Redesigning an antibody against a bacterial phage-related protein

The target is a phage-related protein from bacteria, possibly a single domain of it: MKLIQWLGSSRTDVRAFPEDARIDAGWQLELVQRGEDPDDWKPMPTIDPGVREIRIREASGAFRIIYLATFEDRVLVLHAFQKKTQVTPKKDIELASQRLKRWRREI

The starting binder is an antibody Fv, numbered sequentially along each chain, with heavy and light residues marked H: and L: and target residues left unprefixed: VH: QVQLVQSGAEVKKPGSSVKVSCKASGGTLNGKNISWVRQAPGQGLEYLGEVNLKKGYTNYNKKFKGRVTITADKSTSTAYMELSSLRSEDTAVYYCARGLGGGLLSDDYPTYWGQGTMVTVSS VL: DVVMTQSPLSLPVTLGQPASISCRSSQSLLDEDGNNALNWFQQRPGQSPRRLIYKASNLDSGVPDRFSGSGSGTDFTLKISRVEAEDVGVYYCMQQIQRLPTFGQGTKLEIK

This is the structural model for those sequences.
């Protein structure tokens, strides 16, 4: 299985999800660790061609996890948040992009 | 207090199927998993798989390669384990349990075990 | 899969003496929070298993304090400071680092 590499506060943010959403996130990220697709996702090409957004819906709200898993050995979790609008906010896209750029410079 | 009550003992012929039920009471609907574990006479514990009672997510031990099906009925808080193409080696006590599931982002929960269901496979 | 190996498999002990059971995993059980995802279970004759220890060293509710767990990474130990007659049974370690847990082979504790 690929290892999870949590960028910035992404781990803390996922752990702060309501319990049902956090359980969903764990199951979906484990699919990604095995090299499989999550159940519900969309591409985020404005961040990077391989970046995707996992979509989680619970009674408590809609949640998103932005990740990159084009590597053989790891899954980068770039950002996680509760969605308040139908479109992913520009601030969340920019934060994920900033974290990915920083990660690439520090390799 | 969480209780897990399993269906009664079964005697089956080789090649048939068995379906064991596990009814949970006391808060099982808050997203907890029900696991299935078996123990052949004089042998150790062997994990079969699990189901999330709320979401229906499942995970299986590959050793049983499509012979095990685990399902859940959220409305009755009941999990089911069906084992097909029975062999004499499947003779065991089958337990359901709560609090055994692990993995990414899992919290630790108190464990509870059902009373066990003896399944005897004889020709 | 994570392989769990227990030793000894059979443990005869004199009443009132200490007992020690070893468990080794094929890979680290340290999680991202720094906890070891290892549980210890006791199964008395004719009974369902009961958890004794979680996260390698935490005593579960209602478990006597003569039981203790230690270890980190891949090597873990369950200790009983003074064995009592009620401690007869089989002891299992179980990893919880992966969603599919795996058990050790079991250690049968008997009174000499």
């Amino acid at each position: 299985m690929k290892l999870i590499q949590w960028l910035g506060s992404s781990r803390t943010d996922v752990r702060a999800f309501p319990e049902d959403a956090r359980i969903d996130a764990g199951w979906q990220l484990e699919l990604v660790q095995r090299g499989e697709d999550p159940d519900d996702w969309k591409p985020m090409p404005t961040i990077d061609p391989g970046v995707r957004e996992i979509r989680i819906r619970e009674a408590s709200g809609a949640f998103r996890i932005i990740y990159l898993a084009t590597f053989e050995d790891r899954v980068l979790v770039l950002h996680a948040f509760q969605k308040k609008t139908q479109v992913t906010p520009k601030k969340d896209i920019e934060l994920a992009s900033q974290r990915l750029k920083r990660w690439r410079r520090e390799i | 207090q969480v209780q897990l009550v399993q269906s009664g003992a079964e005697v089956k012929k080789p090649g048939s199927s068995v379906k064991v039920s596990c009814k949970a009471s006391g808060g099982t609907l808050n997203g907890k998993n029900i696991s299935w574990v078996r123990q052949a006479p004089g042998q150790g514990l062997e994990y079969l798989g699990e189901v999330n009672l709320k979401k229906g997510y499942t995970n299986y031990n590959k050793k049983f390669k499509g012979r095990v099906t685990i399902t859940a009925d959220k409305s009755t808080s009941t999990a089911y384990m069906e084992l097909s193409s029975l062999r004499s080696e499947d003779t065991a006590v089958y337990y359901c349990a709560r609090g055994l599931g692990g993995g990414l982002l899992s919290d630790d929960y108190p464990t509870y075990w059902g009373q066990g269901t003896m399944v005897t496979v004889s020709s | 899969d994570v392989v769990m190996t227990q030793s000894p498999l059979s443990l005869p002990v004199t009443l009132g003496q200490p007992a020690s059971i070893s468990c080794r995993s094929s890979q680290s059980l340290l999680d991202e929070d720094g906890n070891n995802a290892l549980n210890w279970f006791q199964q008395r004759p004719g009974q369902s298993p009961r958890r004794l220890i979680y996260k390698a060293s935490n005593l579960d509710s209602g478990v006597p304090d003569r039981f203790s767990g230690s270890g980190s990474g891949t090597d873990f130990t369950l200790k009983i400071s003074r064995v009592e007659a009620e401690d007869v049974g089989v002891y299992y370690c179980m990893q919880q680092i992966q969603r599919l847990p795996t058990f050790g082979q079991g250690t049968k504790l008997e009174i000499k």

Every structure and every change in binding described here is a prediction, not a measurement.

What happens with proline in place of H:Leu105, in the CDR-H3 loop? This variant is predicted to weaken binding, so the starting design remains the incumbent, the best so far. The leucine nestles against the target's Trp6, Val14, Ala25 and Gly26 and makes a backbone hydrogen bond to Arg22. Proline only grazes Gly26, the antibody shifts, and neighboring H:Leu104 loses its contact with Leu29 and its backbone bond to Glu30. A short, rigid ring probably can neither fill this hydrophobic patch nor preserve the loop's shape.

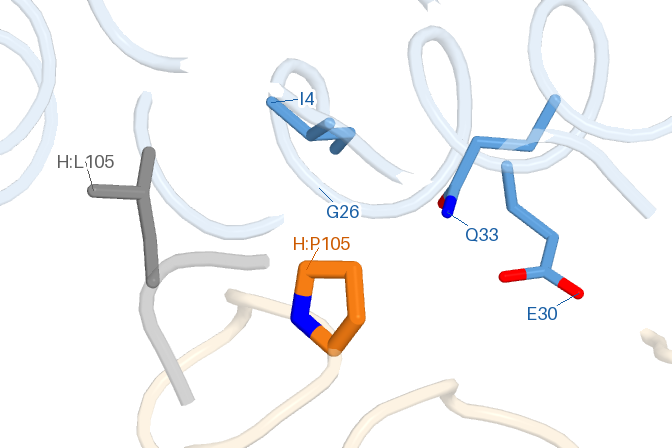
Proline (orange) in place of H:Leu105 (gray), with the old binder laid onto the new pose and the target's Ile4, Gly26, Glu30 and Gln33 in blue. Dashes in these pictures mark polar contacts in a single prediction; the text goes by what most predictions agree on, which may be fewer bonds.

How does histidine fare in place of H:Tyr57, in CDR-H2? Predicted binding is about the same, and the incumbent stays. The tyrosine hydrogen-bonds to Asp24 and Gln28 and lies against Asp24 and Trp27, whereas histidine merely brushes Asp24. Those tyrosine contacts seem to be worth less than they look.

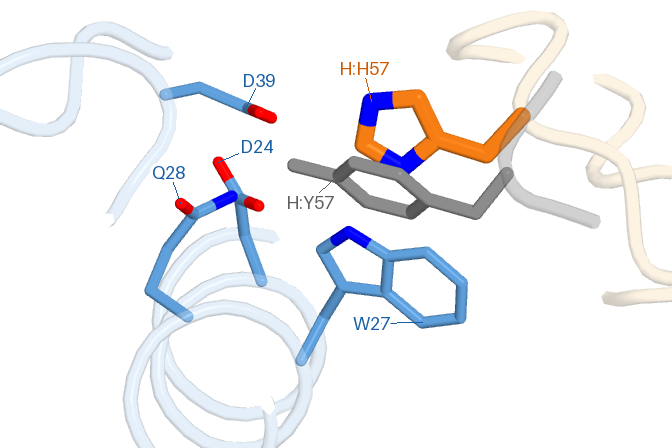
Histidine in place of H:Tyr57, beside the target's Asp24, Trp27, Gln28 and Asp39.

And threonine in place of H:Tyr57? Binding is again predicted to be essentially unchanged, and tyrosine is kept. Threonine makes no lasting contact with the target. Trp27 loses H:Glu50 and H:Asn59 as partners but gains H:Asn33, while L:Asp33 forms a salt bridge with Arg15. Such adjustments may make up for the missing ring.

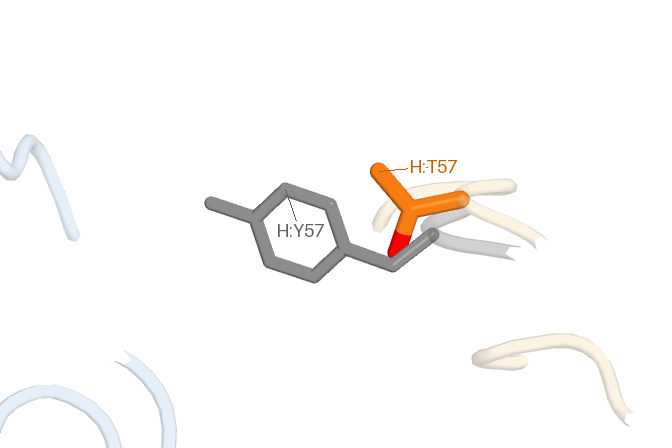
Threonine in place of H:Tyr57, with the old binder laid onto the new pose.

What does aspartate do in place of H:Tyr109, in CDR-H3? It is predicted to weaken binding greatly and is dropped. The tyrosine hydrogen-bonds to Glu19, but the variant cannot be placed reliably on the target, so its contacts are unknown. Repulsion between the new carboxylate and Glu19 is a plausible cause, as is the loss of the ring.

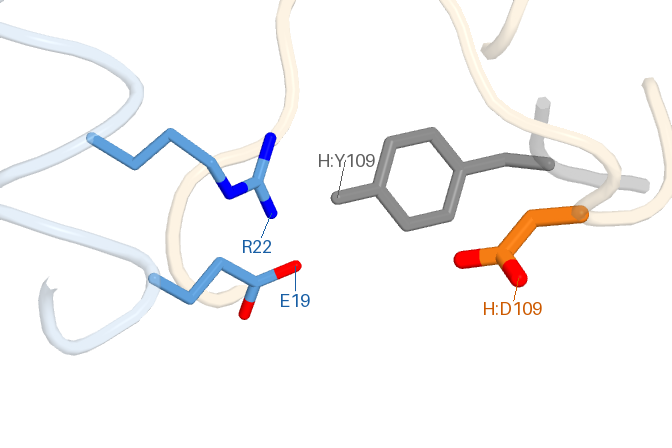
Aspartate in place of H:Tyr109, laid onto the earlier pose near the target's Glu19 and Arg22.

What about serine in place of H:Lys55 together with glycine in place of H:Tyr109? The pair is predicted to weaken binding, and neither is kept. In CDR-H2, the lysine forms salt bridges with Asp24 and Glu58, which a short, neutral serine cannot reproduce. Glycine gives up the hydrogen bond to Glu19, and H:Lys54 also loses its bridge to Asp20. Poorer pairing with the target's acidic residues is a likely explanation, though the two replacements cannot be judged separately.

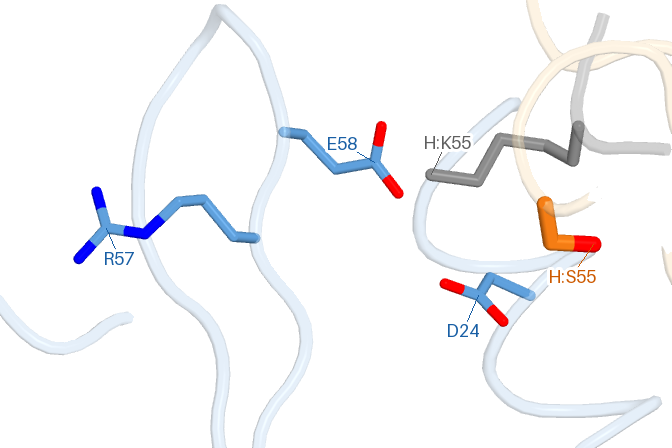
Serine in place of H:Lys55, near the target's Asp24, Arg57 and Glu58.

What follows from proline in place of H:Lys32, tyrosine in place of H:Gly103 and glycine in place of H:Tyr109? Together they are predicted to weaken binding sharply, leaving the incumbent unchanged. Beforehand, the CDR-H1 lysine and H:Tyr109 both engage Glu19, and H:Gly103 lightly meets Glu30. No trustworthy bound structure emerges for the variant. It removes both partners of Glu19 and may distort two loops, but no single replacement can be blamed.

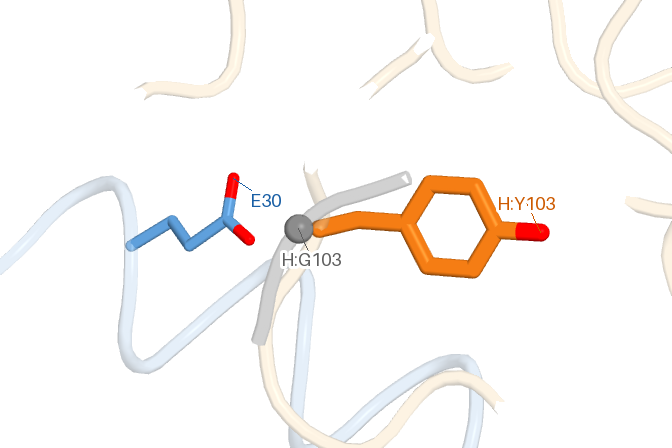
Tyrosine in place of H:Gly103, near the target's Glu30.

How does the design respond to threonine in place of H:Asn52 and histidine in place of H:Leu104? Binding is predicted to weaken, so both are set aside. The CDR-H2 asparagine only skims Ile23, while threonine rests against Trp27. In CDR-H3, the leucine fits against Ile4, Leu29 and Glu30, but histidine leaves that site and hydrogen-bonds to Arg11 and Arg15. H:Leu105 also parts from Val14. The new polar bonds may not repay the lost hydrophobic contact.

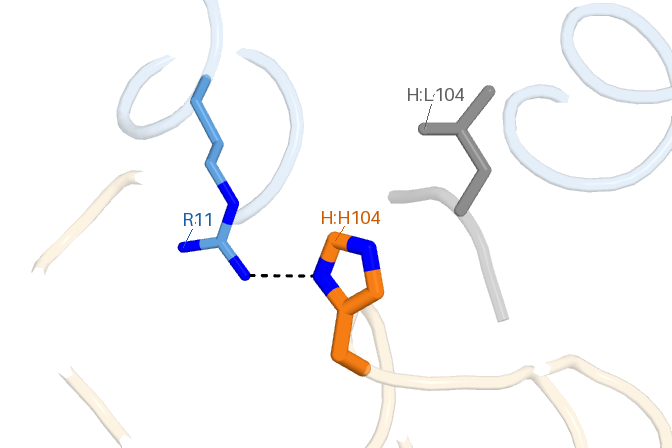
Histidine in place of H:Leu104 near the target's Arg11, with the old binder laid onto the new pose.

What comes of tryptophan in place of H:Tyr57 with threonine in place of L:Glu32? Predicted binding holds level, and the incumbent stands. Tryptophan still lies against Asp24 and Trp27, though without the tyrosine's hydrogen bonds. In CDR-L1, threonine retains only a trace of the glutamate's contact with Arg11, while L:Asp33 gains a salt bridge to Arg15. Once more, the hydrogen bonds of H:Tyr57 appear dispensable.

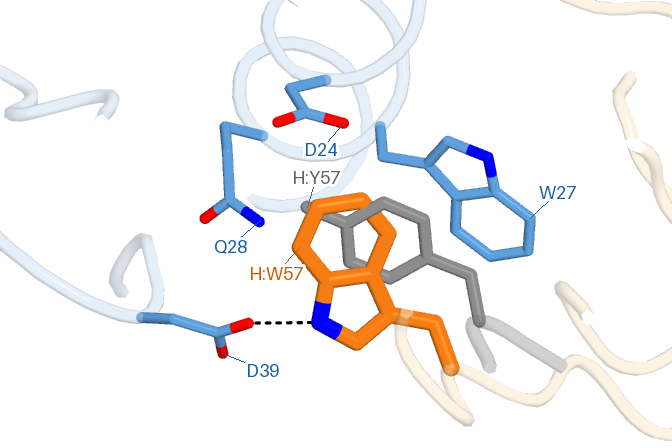
Tryptophan in place of H:Tyr57, beside the target's Asp24, Trp27, Gln28 and Asp39.

What about leucine in place of L:Ala37 and asparagine in place of L:Gln96? This variant is predicted to strengthen binding and becomes the incumbent. The positions lie in CDR-L1 and CDR-L3, and neither is in sustained contact with the target before or after. The contacts do not explain the gain, although an indirect effect on loop shape is possible.

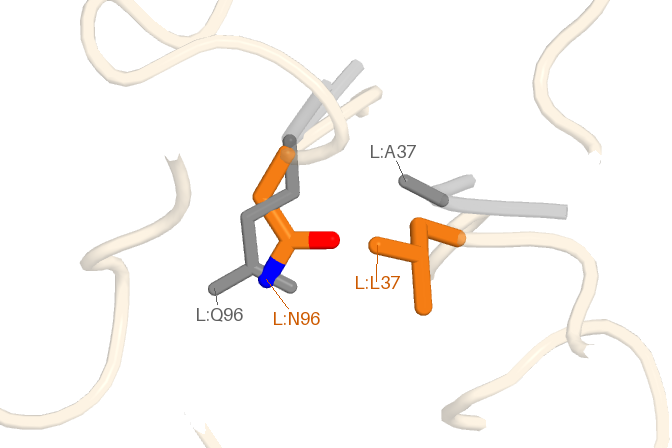
Leucine in place of L:Ala37 and asparagine in place of L:Gln96, with no target residue near enough to draw.

What does tryptophan do in place of H:Asn52? It is predicted to strengthen binding and is carried forward. Where asparagine hardly reaches Ile23, the broad indole ring spreads over Ile23, Asp24 and Trp27 on a target helix. H:Lys55 also gains a hydrogen bond to the backbone of Arg57. A larger, less polar side chain probably suits the hydrophobic surface formed by Ile23 and Trp27.

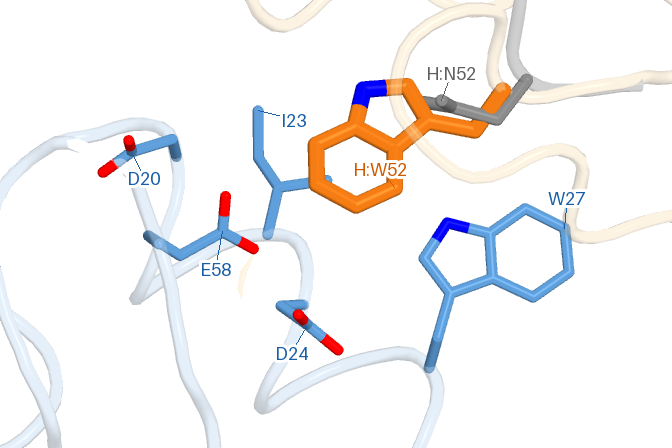
Tryptophan in place of H:Asn52, with the target's Asp20, Ile23, Asp24, Trp27 and Glu58.

How does asparagine fare in place of H:Gly31, in CDR-H1? No real change in binding is predicted, so glycine stays. Glycine just brushes Ile23, whereas asparagine hydrogen-bonds to Glu19 and leans on Asp20. These polar contacts may do little more than replace the ones those groups already make with water.

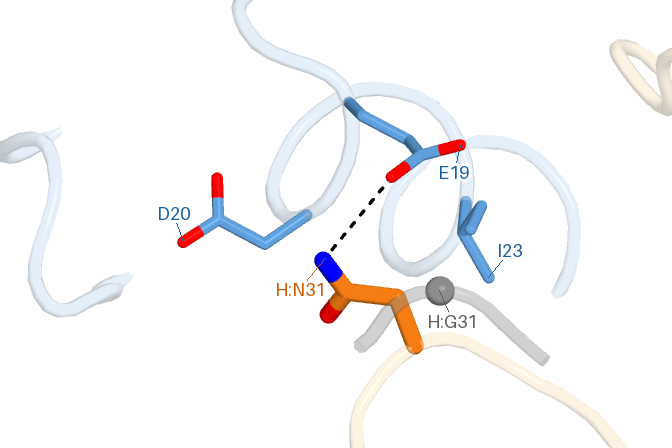
Asparagine in place of H:Gly31, near the target's Glu19, Asp20 and Ile23.

What happens with histidine in place of both H:Gly31 and H:Trp52, plus tyrosine in place of H:Asp107? Predicted binding roughly matches the incumbent's, and none is adopted. The histidines make only glancing contacts, with Asp20 and Ile23 respectively, so the tryptophan's broad coverage is gone. In CDR-H3, tyrosine exchanges the aspartate's salt bridges to Arg15 and Arg22 for close contact with Glu19, Arg22 and Ile23. The two arginines pick up L:Asp33 and H:Ser106 as partners. Gains around the tyrosine may offset the loss of the tryptophan.

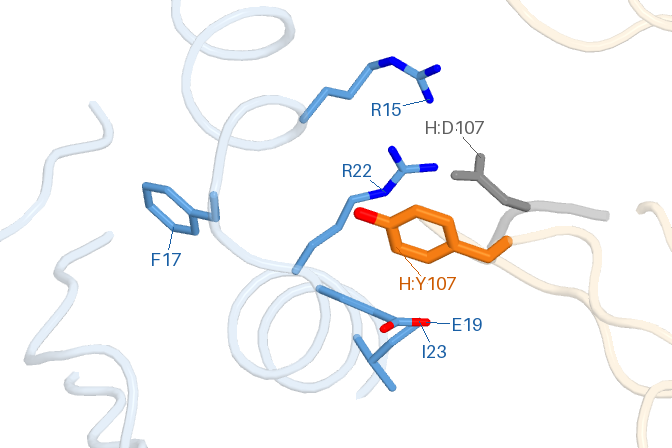
Tyrosine in place of H:Asp107, among the target's Arg15, Phe17, Glu19, Arg22 and Ile23.

What is the effect of lysine in place of H:Leu104? This replacement is predicted to weaken binding severely and is discarded. The leucine sits against Ile4, Gly26, Leu29 and Glu30. Lysine might be expected to pair with Glu30, but like the earlier histidine it abandons the site and makes backbone hydrogen bonds to Arg11 and Arg15. H:Leu105 also comes away from Ala25 and Gly26. As the only replacement here, it strengthens the inference that this site needs a nonpolar occupant.

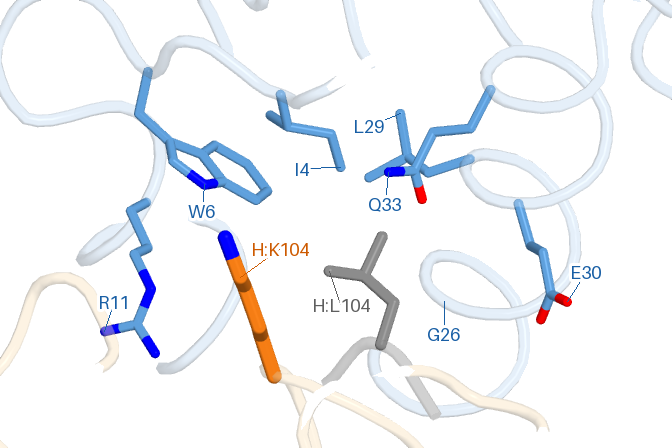
Lysine in place of H:Leu104, with target residues including Ile4, Arg11, Gly26, Leu29 and Glu30.

What results from asparagine in place of H:Thr28, with leucine in place of both H:Trp52 and H:Asp107? The combination is predicted to strengthen binding, and all three enter the incumbent. Position H:28, in CDR-H1, has no regular target partner either way. H:Leu52 keeps only Ile23 of the tryptophan's partners. H:Leu107 gives up the aspartate's salt bridges and settles against Glu19, Arg22 and Ile23, while H:Ser106 gains a backbone hydrogen bond to Arg22 and L:Asp33 bridges to Arg15. Charged side chains have nonpolar stems, so Glu19 and Arg22 may join Ile23 in offering leucine a suitable surface. The credit nevertheless belongs to the three replacements together.

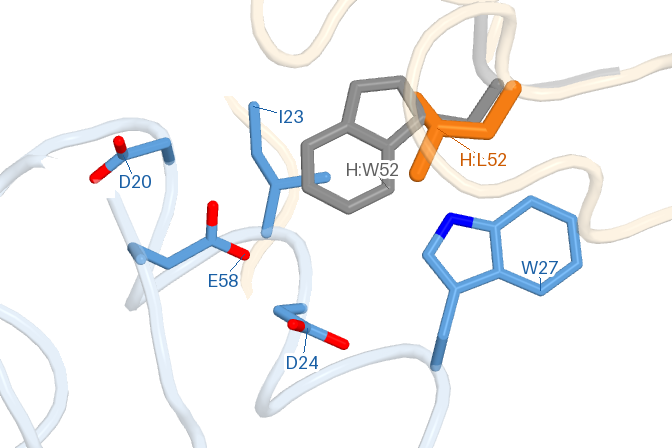
Leucine in place of H:Trp52, with the target's Asp20, Ile23, Asp24, Trp27 and Glu58.

How about glutamate in place of H:Asn59 and tyrosine in place of H:Leu107? Binding is predicted to weaken greatly, and the incumbent holds. The CDR-H2 glutamate keeps the asparagine's contact with Trp27 and adds a salt bridge to Arg34. Tyrosine, however, keeps none of the leucine's contacts, and H:Ser106 loses its bond to Arg22. Losing this patch probably matters, but tyrosine does fit it in an earlier variant, so its size alone cannot be the explanation.

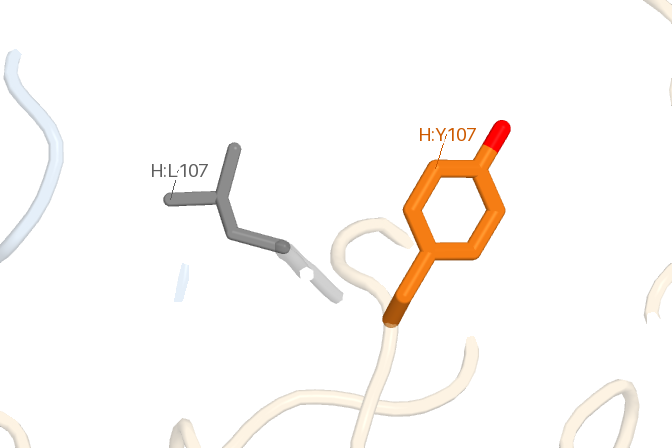
Tyrosine in place of H:Leu107, with the old binder laid onto the new pose.

What happens with leucine in place of H:Gly31, histidine in place of H:Tyr57 and phenylalanine in place of H:Tyr109? This variant is predicted to weaken binding by a wide margin and is not kept. Leucine lacks even the glycine's faint contact with Ile23, while phenylalanine rests on Glu19 as the incumbent's tyrosine does. Histidine stays with Trp27 but trades Asp24 and Gln28 for Leu31 and Asp39. The antibody shifts, breaking the salt bridges from H:Lys54 to Asp20 and from H:Lys55 to Glu58. Since the histidine alone is neutral in the starting design, the cause may lie in the other replacements or in the combination.

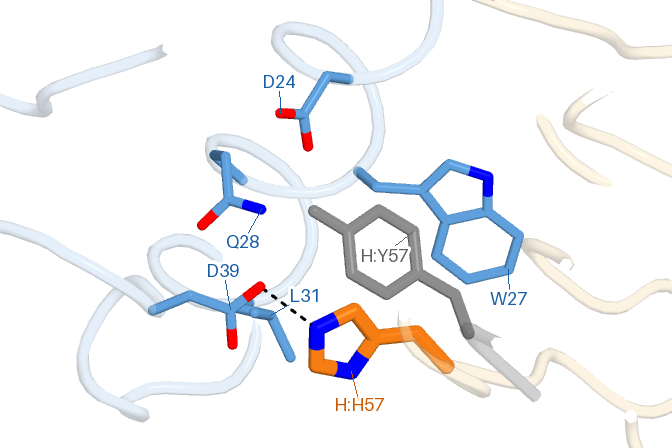
Histidine in place of H:Tyr57, near the target's Asp24, Trp27, Gln28, Leu31 and Asp39.

The best design overall carries H:Asn28, H:Leu52, H:Leu107, L:Leu37 and L:Asn96. Its interface is modelled with confidence, and it is predicted to bind far more strongly than the starting design: VH: QVQLVQSGAEVKKPGSSVKVSCKASGGNLNGKNISWVRQAPGQGLEYLGEVLLKKGYTNYNKKFKGRVTITADKSTSTAYMELSSLRSEDTAVYYCARGLGGGLLSLDYPTYWGQGTMVTVSS VL: DVVMTQSPLSLPVTLGQPASISCRSSQSLLDEDGNNLLNWFQQRPGQSPRRLIYKASNLDSGVPDRFSGSGSGTDFTLKISRVEAEDVGVYYCMQNIQRLPTFGQGTKLEIK

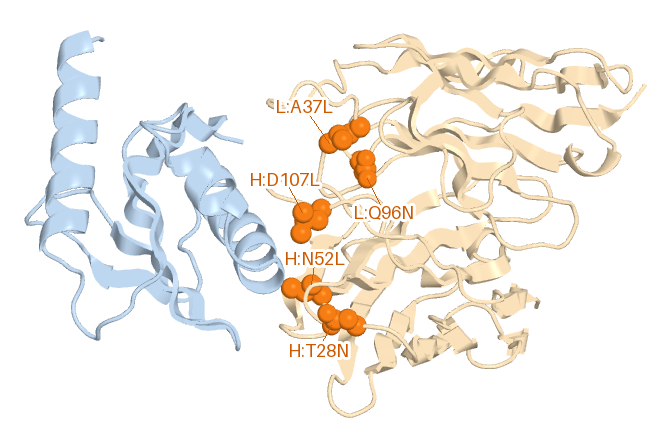
The final complex, with the target in pale blue, the binder in pale orange and the side chains that differ from the start as orange spheres.

What does this target want from a binder? The predictions favor hydrophobic side chains along the helix that carries Ile23, Gly26 and Trp27. H:Leu104 and H:Leu105 appear to be the anchors, reaching across to Ile4, Trp6 and Val14. Beside Ile23, tryptophan is favored over asparagine at H:52, and leucines at H:52 and H:107 feature in the best combination. The light-chain pair L:Leu37 and L:Asn96 helps for reasons the contacts do not show.

Around that core, the favored design matches charges. H:Lys54 and H:Lys55 face Asp20, Asp24 and Glu58, L:Glu32 and L:Asp33 face Arg11 and Arg15, and L:Arg99 pairs with Glu30. Tyrosine is the safest choice at H:109, next to Glu19, since every variant that replaces it fares worse, though mostly alongside other changes. Position H:57 is tolerant in the starting design, and extra polar contacts at H:31 bring no evident gain.

The predictions argue against lysine and probably histidine at H:104, proline at H:105 and aspartate at H:109. They also warn against combinations that pull the CDR-H2 lysines from their acidic partners, or that win a new salt bridge while giving up the hydrophobic fit of CDR-H3.